# Pairing a minibinder with an exposed strand of YopX

This site on the YopX protein from Eubacteriales posed a mixed chemical problem. An exposed strand offered backbone hydrogen bonds, a neighboring patch of aliphatic and tyrosine side chains needed covering, and charged groups lay around the rim. All structures and binding effects described here were computed, and experiments might show otherwise.

Target sequence: MENRYLCRGKRIDNGEWVEGCYVLIDNHCYIYTGSLCNGGLYVVAERFEIQIDTLCQCTGYEGIYENDIFRYEDEDFVIKWSDDSLSWEAVSIFTAESVSLAEFNPDYIDVIGNEVDNPELLEV

Starting minibinder, 66 residues: QIMIFEDKENILIIYDLPEKGTQFKVVWNKKEKKAYYIYPDGKVETSYSDNLDEVIKKGKKLAEEQ

Folding the sequences together gives this model.
């Protein structure tokens, strides 16, 4: 499965992050976790109910998710989806100006936290 | 492509829609024999089936219609 389809969220029962395939069923939000078994298309999985307000979609860059806070050249940004540009954007925490996430080299994106775990990083 | 995730109670089936950058998903509850067909926009259609192959076939058809 491509990274852009991965999501993560916090389990309702213990608050721990889980990563995998998101589904919404009867107003309950779940993530299916698991890995491909030995070359098959079949995955033995677990399903966890998650807190919907913690749901983060992967940007397509491995390990870089919606609402992540990253540092780049001494400036801090939060990652948000933009319906206007139909793309992931990096929003400067200090200026509130946004720029396409695609303008950043992902090798130099230094994730320092996320909005769910680290709301204090958004305080100026 | 198709991916199948199975837990104790349910089978999740994922159909990638790469041309549209999204997925069509199906959850089949093995005990209740109830399938949830989950559209990219979040709409859910339900039906009953005691045959996983029928669920997979219907899911593939619906995914191709997206």
């Amino acid at each position: 499965m491509e990274n852009r389809y991965l999501c993560r969220g916090k389990r309702i029962d213990n608050g721990e992050w889980v990563e995998g395939c998101y589904v919404l069923i009867d107003n309950h939000c779940y993530i299916y976790t698991g890995s491909l078994c030995n070359g098959g298309l079949y995955v033995v999985a677990e399903r966890f109910e998650i807190q919907i307000d913690t749901l983060c979609q992967c940007t397509g860059y491995e390990g870089i998710y919606e609402n992540d806070i990253f540092r780049y050249e001494d400036e801090d940004f939060v990652i948000k989806w933009s319906d206007d540009s139909l793309s992931w954007e990096a929003v400067s925490i200090f200026t509130a100006e946004s720029v396409s996430l695609a303008e950043f080299n992902p090798d130099y994106i230094d994730v320092i936290g996320n909005e769910v775990d680290n709301p204090e990083l958004l305080e100026v | 492509q198709i991916m199948i995730f199975e837990d104790k109670e349910n089978i999740l089936i994922i159909y990638d829609l790469p041309e549209k950058g999204t997925q069509f998903k199906v959850v089949w509850n093995k005990k209740e024999k109830k399938a949830y067909y989950i559209y990219p926009d979040g709409k859910v259609e339900t039906s009953y089936s005691d045959n996983l192959d029928e669920v997979i076939k219907k899911g593939k058809k619906l995914a191709e219609e997206q």

Each round changed the parent sequence, meaning the best design up to that point. Residues belong to the binder unless identified as the target's.

## Round 1: tryptophan in place of Phe5

Phe5, on the first strand, sat against target Cys21, Tyr32, Val43 and Ala45. Enlarging its ring was predicted to weaken binding, and the parent sequence was kept. No reliable pose emerged, so crowding by the indole in this sequence is only a possible explanation.

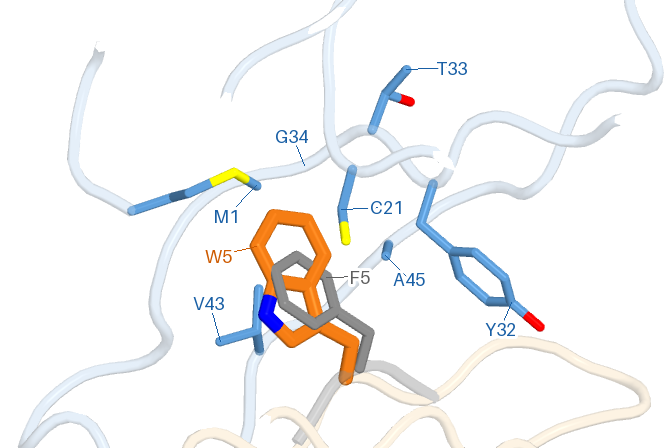
Tryptophan (orange) in place of Phe5 (gray), with target residues in blue, including Cys21, Tyr32, Val43 and Ala45. In every panel, a dashed line is a polar contact in that particular model; some don't hold up in repeat predictions, and the text doesn't count them.

## Round 2: proline in place of Glu9 and Gly21, valine in place of Ile14

Loop residue Glu9 grazed target Arg47, second-strand Ile14 met target Cys21, and third-strand Gly21 brushed target Arg4 and Tyr5. The calculation strongly disfavored the combination, which was dropped. The binder could not be placed confidently. Proline lacks a backbone hydrogen bond donor and may have disturbed the third strand, but no change was tested alone.

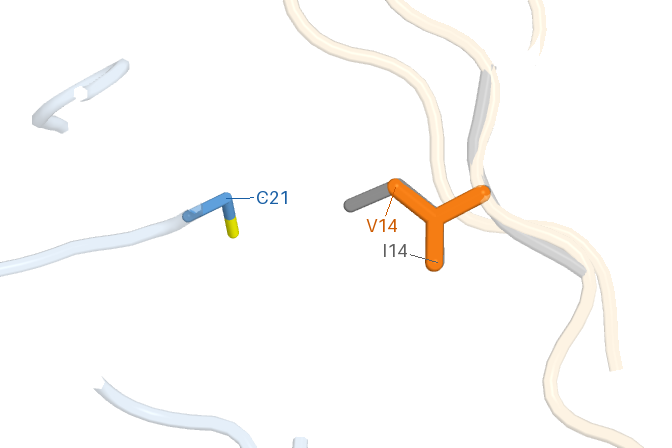
Valine in place of Ile14, laid onto the earlier design's pose beside target Cys21.

## Round 3: methionine in place of Phe5

A flexible thioether replaced the ring lying against target Cys21, Tyr32, Val43 and Ala45. This variant was predicted to bind much more tightly and became the parent sequence. Met5 kept those partners and also reached target Thr33, perhaps because an unbranched chain could follow the patch's contours.

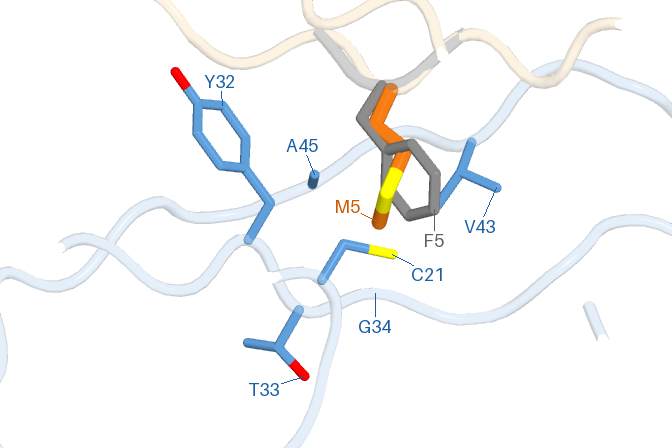
Methionine in place of Phe5, near target Cys21, Tyr32, Thr33, Val43 and Ala45.

## Round 4: tryptophan in place of Met5, leucine in place of Gly21, aspartate in place of Asn29

Met5 covered the patch around target Tyr32. On the third strand, Gly21 skimmed target Arg4 and Tyr5, while Asn29 had no lasting target contact. The predicted effect was positive, and all three changes were carried forward.

Trp5 kept methionine's partners and added target Leu36; Leu21 remained peripheral and Asp29 unengaged. Elsewhere, Met3 met target Leu41, Asn10 met target Tyr32, and Asp7 hydrogen-bonded to the backbone of target Arg47, whose salt bridge with Glu9 was lost. Since tryptophan alone had been disfavored, its accommodation probably depended on the accompanying changes.

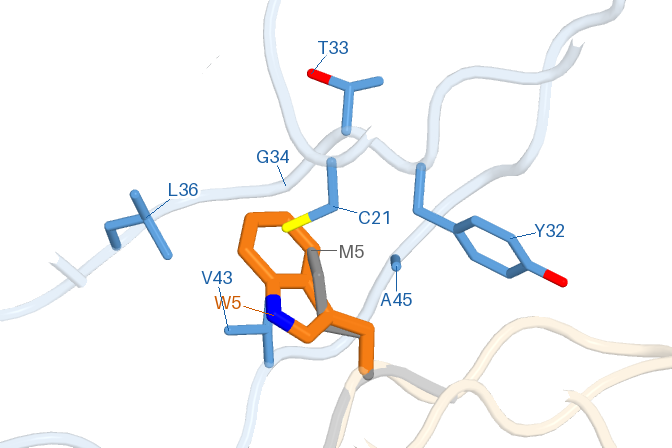
Tryptophan in place of Met5, near target Cys21, Tyr32, Thr33, Leu36 and Val43.

## Round 5: histidine in place of Gln23, phenylalanine in place of Tyr36, glutamine in place of Ile38

Third-strand Gln23 rested on target Tyr5. On the fourth strand, Tyr36 and Ile38 both touched target Ile25, and Ile38 also met target Val23. The set was predicted to weaken binding greatly and was discarded. No dependable pose remained, but a polar amide at position 38 plausibly suited those aliphatic partners poorly.

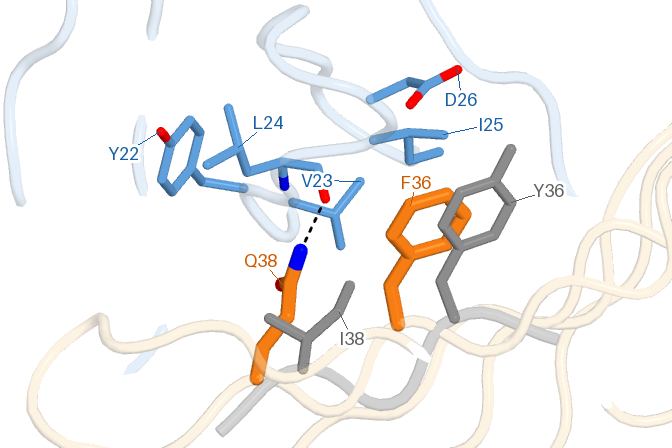
Glutamine in place of Ile38 and phenylalanine in place of Tyr36, near target Val23, Ile25 and Asp26.

## Round 6: leucine in place of Met3, asparagine in place of Glu6, lysine in place of Ile14

Met3 touched target Leu41, and Ile14 target Cys21. First-strand Glu6 lay against and hydrogen-bonded to target Tyr42, while its backbone paired with target Val43 and Ala45. The predicted effect was strongly negative, so the parent sequence stayed. The bound arrangement was uncertain; burying lysine's charge or shortening Glu6 could each have contributed.

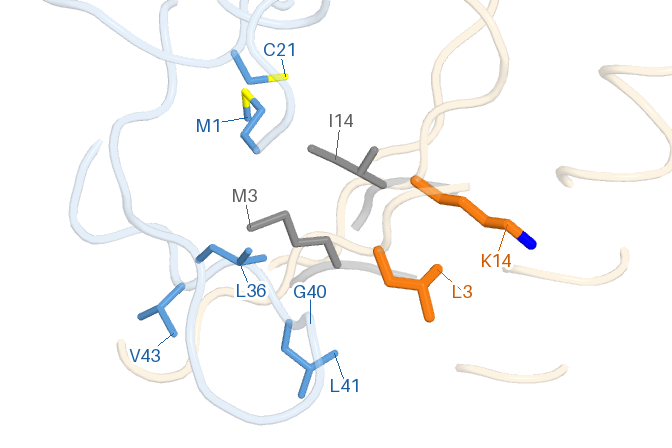
Leucine in place of Met3 and lysine in place of Ile14, near target Met1, Cys21, Leu36 and Leu41.

## Round 7: methionine in place of Ile4, aspartate in place of Glu6, serine in place of Gln23

Ile4 paired its backbone with target Leu41 and Val43 and, like Glu6, leaned on target Tyr42. Gln23 met target Tyr5. Predicted to bind far more weakly, this variant was rejected. It gave no trustworthy pose. Methionine and aspartate generally favor strands less than the residues they replaced, which may have loosened the pairing.

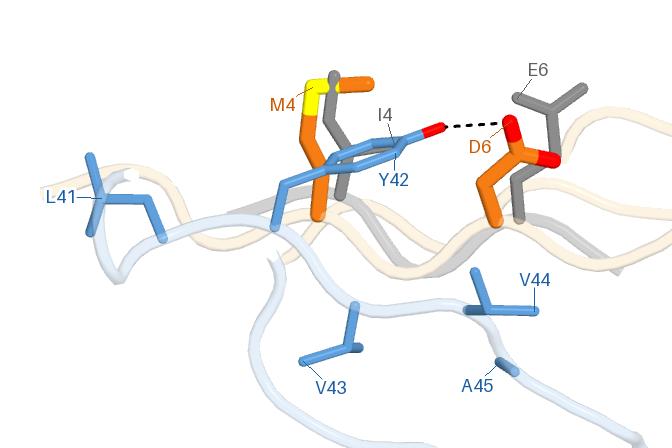
Aspartate in place of Glu6 and methionine in place of Ile4, along target Leu41 through Ala45.

## Round 8: phenylalanine in place of Trp5, glutamate in place of Asn10, glycine in place of Leu21

Trp5 spanned the central patch, second-strand Asn10 touched target Tyr32, and Leu21 grazed target Arg4 and Tyr5. These changes were strongly disfavored by the calculation and were not kept.

Phe5 lacked tryptophan's contacts with target Thr33 and Leu36, and Gly21 brushed only target Tyr5. Glu10 gained a hydrogen bond to target Tyr32 and a salt bridge to target Arg47. Reduced packing, a more flexible strand or the cost of desolvating glutamate may have outweighed those gains.

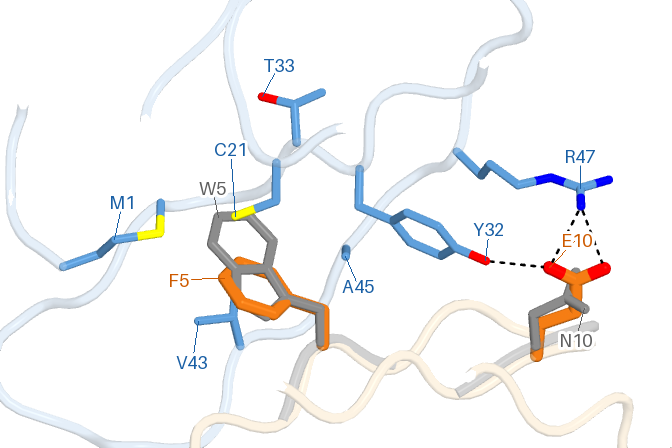
Phenylalanine in place of Trp5 and glutamate in place of Asn10, near target Cys21, Tyr32 and Arg47.

## Round 9: methionine in place of Gln1, arginine in place of Gln23, aspartate in place of Tyr36

Terminal Gln1 touched target Leu41, Gln23 target Tyr5, and Tyr36 target Ile25. Binding was predicted to weaken sharply, leaving the parent sequence in place. The complex was poorly defined. Asp36 would have traded a ring for a negative charge near target Asp26, a possible source of repulsion.

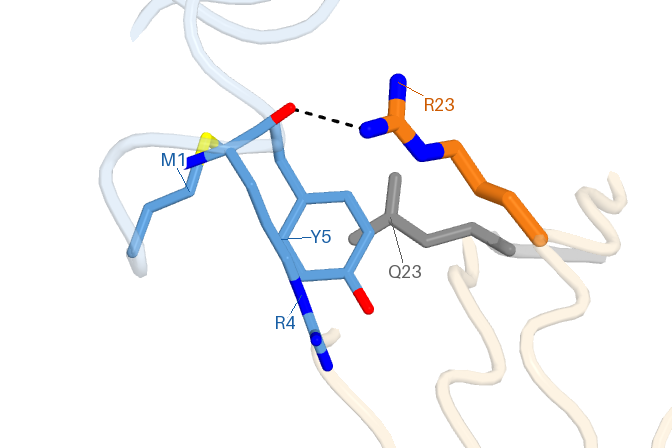
Arginine in place of Gln23, near target Met1, Arg4 and Tyr5.

## Round 10: phenylalanine in place of Leu12, glycine in place of Asp16 and Val44

On the second strand, Leu12 met target Tyr32 and Asp16 skimmed target Tyr5. The binder's fifth-strand Val44 grazed target Leu24. The calculation heavily disfavored this set, and it was dropped. No convincing pose was found. The glycines may have destabilized the binder's sheet, or Phe12 may have crowded the interface.

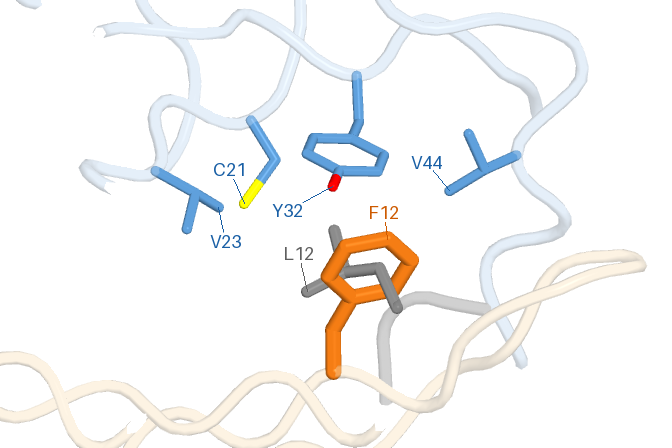
Phenylalanine in place of Leu12, near target Cys21, Val23 and Tyr32.

## Round 11: glycine in place of Asp7, alanine in place of Leu21, methionine in place of Lys25

First-strand Asp7 touched target Glu46 and hydrogen-bonded to the backbone of target Arg47. Third-strand Lys25 bonded to the backbone of target Tyr22, while Leu21 brushed target Arg4 and Tyr5. The variant was predicted to bind much more weakly and was set aside. Its placement was unreliable, but removing side chains that bonded to the target's backbone offers a plausible reason.

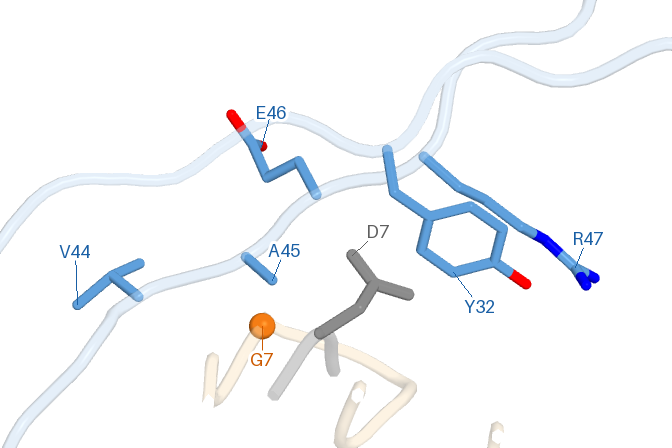
Glycine in place of Asp7, near target Tyr32, Glu46 and Arg47.

## Round 12: phenylalanine in place of Trp5, serine in place of Asn10, tryptophan in place of Tyr36

Trp5 covered the central patch, Asn10 met target Tyr32, and Tyr36 lay on target Ile25. Together the changes were predicted to strengthen binding, and this became the parent sequence.

Ser10 hydrogen-bonded to target Tyr32 and Arg47. Trp36 covered target Ile25 and Asp26 and hydrogen-bonded to the latter. Phe5 again gave up target Thr33 and Leu36, while Met3 lost target Leu41 and Val27 lost target Ile25. The contrast with round 8 suggests that phenylalanine's company mattered, although Ser10, Trp36 and the retained Leu21 cannot be credited separately.

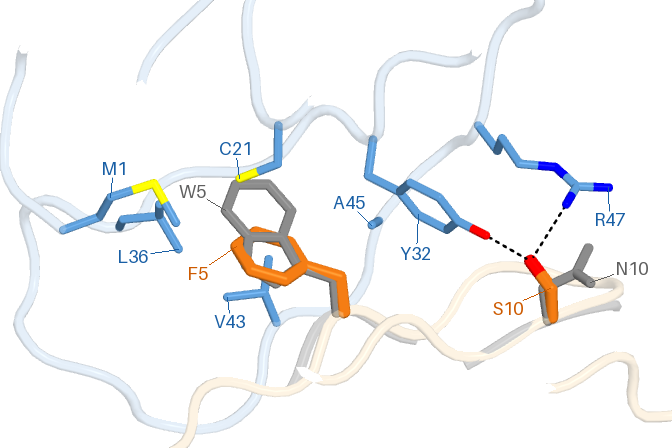
Phenylalanine in place of Trp5 and serine in place of Asn10, near target Cys21, Tyr32 and Arg47.

## Round 13: phenylalanine in place of Leu21

Leu21 made only glancing contact with target Arg4 and Tyr5. Predicted binding was about the same with the ring, so leucine stayed. Phe21 touched the same residues just as lightly, suggesting that extra bulk found little to cover.

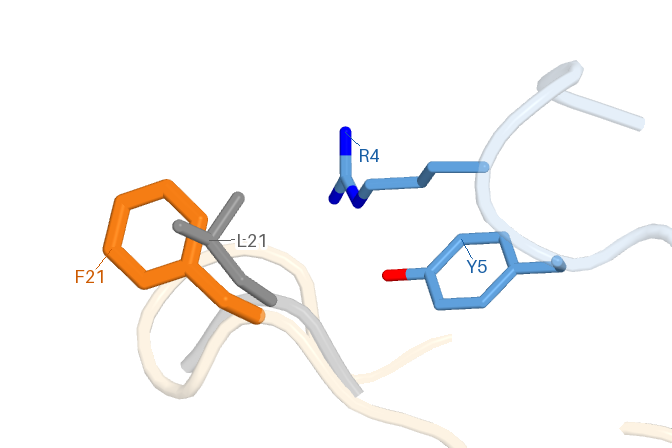
Phenylalanine in place of Leu21, beside target Arg4 and Tyr5.

## Round 14: valine in place of Ile2, glutamate in place of Asp7, leucine in place of Ile14

Ile2 grazed target Leu41, Asp7 lay against target Glu46 and Arg47, and Ile14 met target Cys21. The predicted effect was roughly neutral, and none of the changes was retained. Val2 and Leu14 preserved the old contacts. Glu7 added target Tyr32 and Ala45 and a salt bridge to target Arg47, but Ile38 lost target Ile25, so gains and losses may have canceled.

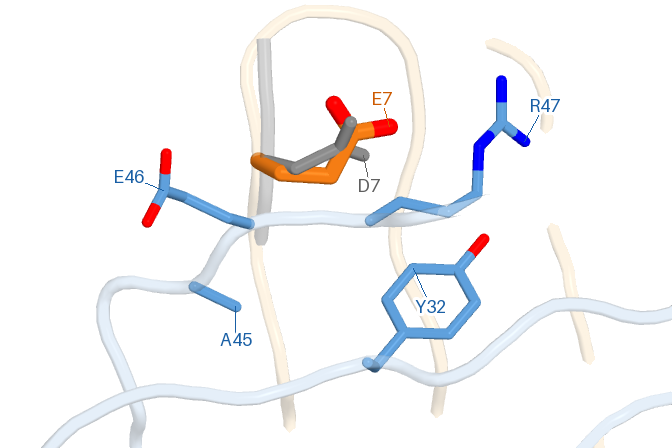
Glutamate in place of Asp7, near target Tyr32, Ala45, Glu46 and Arg47.

## Round 15: threonine in place of Ile2

Ile2, early in the first strand, scarcely reached target Leu41. The calculation was essentially indifferent to this change, and isoleucine stayed. Thr2 was equally peripheral, which probably explains the tolerance. Elsewhere, Leu21 settled against target Arg4, and Ser10 lost its hydrogen bond to target Arg47.

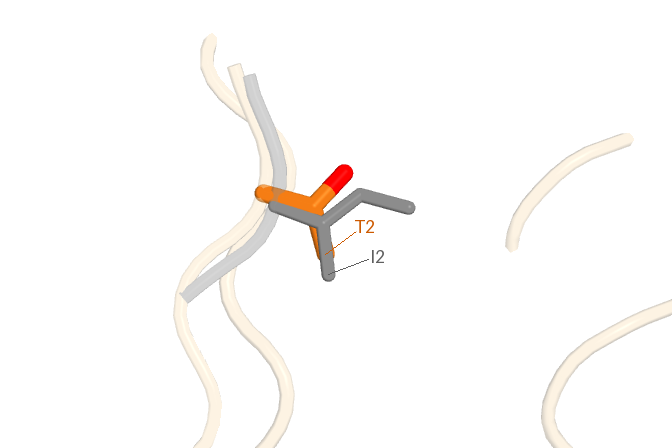
Threonine in place of Ile2, with no target residue close enough to draw.

## Round 16: phenylalanine in place of Val27, serine in place of Ile38, methionine in place of Val44

Third-strand Val27 touched target Val23, Ile38 covered target Val23 and Ile25, and the binder's Val44 skimmed target Leu24. The variant was predicted to bind more weakly and was not adopted. Phe27 reached target Ile25, Tyr32 and Arg47, Met44 remained marginal, and Ser38 had no persistent target contact. Losing isoleucine's nonpolar cover may have cost more than the ring supplied.

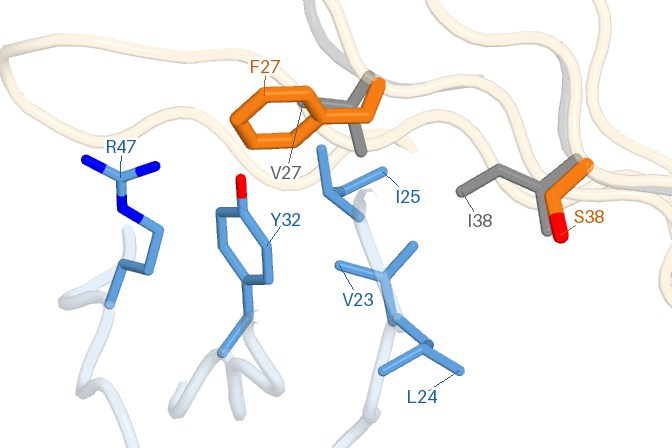
Phenylalanine in place of Val27 and serine in place of Ile38, near target Val23, Ile25, Tyr32 and Arg47.

## The resulting design and what the target wants

The best design came from round 12. It carried serine in place of Asn10, leucine in place of Gly21, aspartate in place of Asn29 and tryptophan in place of Tyr36. It was predicted to bind far more tightly than the start, with a confidently modelled interface.

Final sequence: QIMIFEDKESILIIYDLPEKLTQFKVVWDKKEKKAWYIYPDGKVETSYSDNLDEVIKKGKKLAEEQ

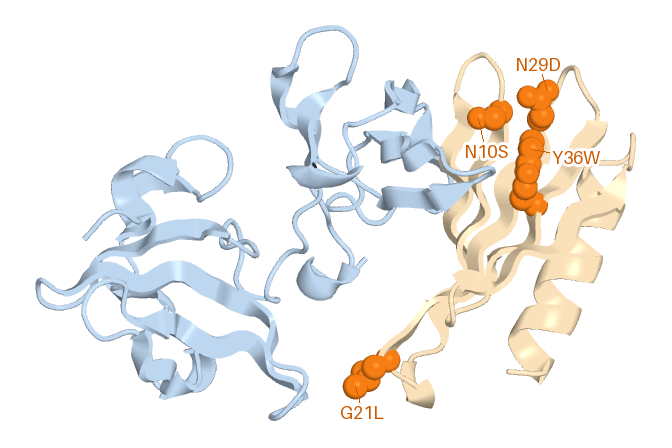
The final complex, with the target pale blue, the binder pale orange and side chains that differ from the start as orange spheres.

The predictions favored a binder whose Ile4 and Glu6 paired backbones with target Leu41, Val43 and Ala45 while their side chains engaged target Tyr42. Position 5 suited a sizable hydrophobic group facing target Cys21 and Tyr32. Methionine was best as a lone change, while phenylalanine and tryptophan depended on context. Aliphatic residues at 12, 14, 27 and 38 extended the cover over target Cys21, Val23 and Ile25.

At the rim, the favored design placed a small hydroxyl at 10 by target Tyr32 and Arg47, and an aromatic hydrogen bond donor at 36 by target Asp26. It also kept Asp7 and Glu9 near target Arg47, Gln23 on target Tyr5, and Lys25 bonded to the target's backbone. Position 2 tolerated valine or threonine, and position 21 phenylalanine.

The predictions disfavored combinations that put glycine or proline into strands, polar or charged groups at 14 or 38, or aspartate at 36, although none of these was tested alone. Adding a salt bridge to target Arg47 did not guarantee tighter predicted binding.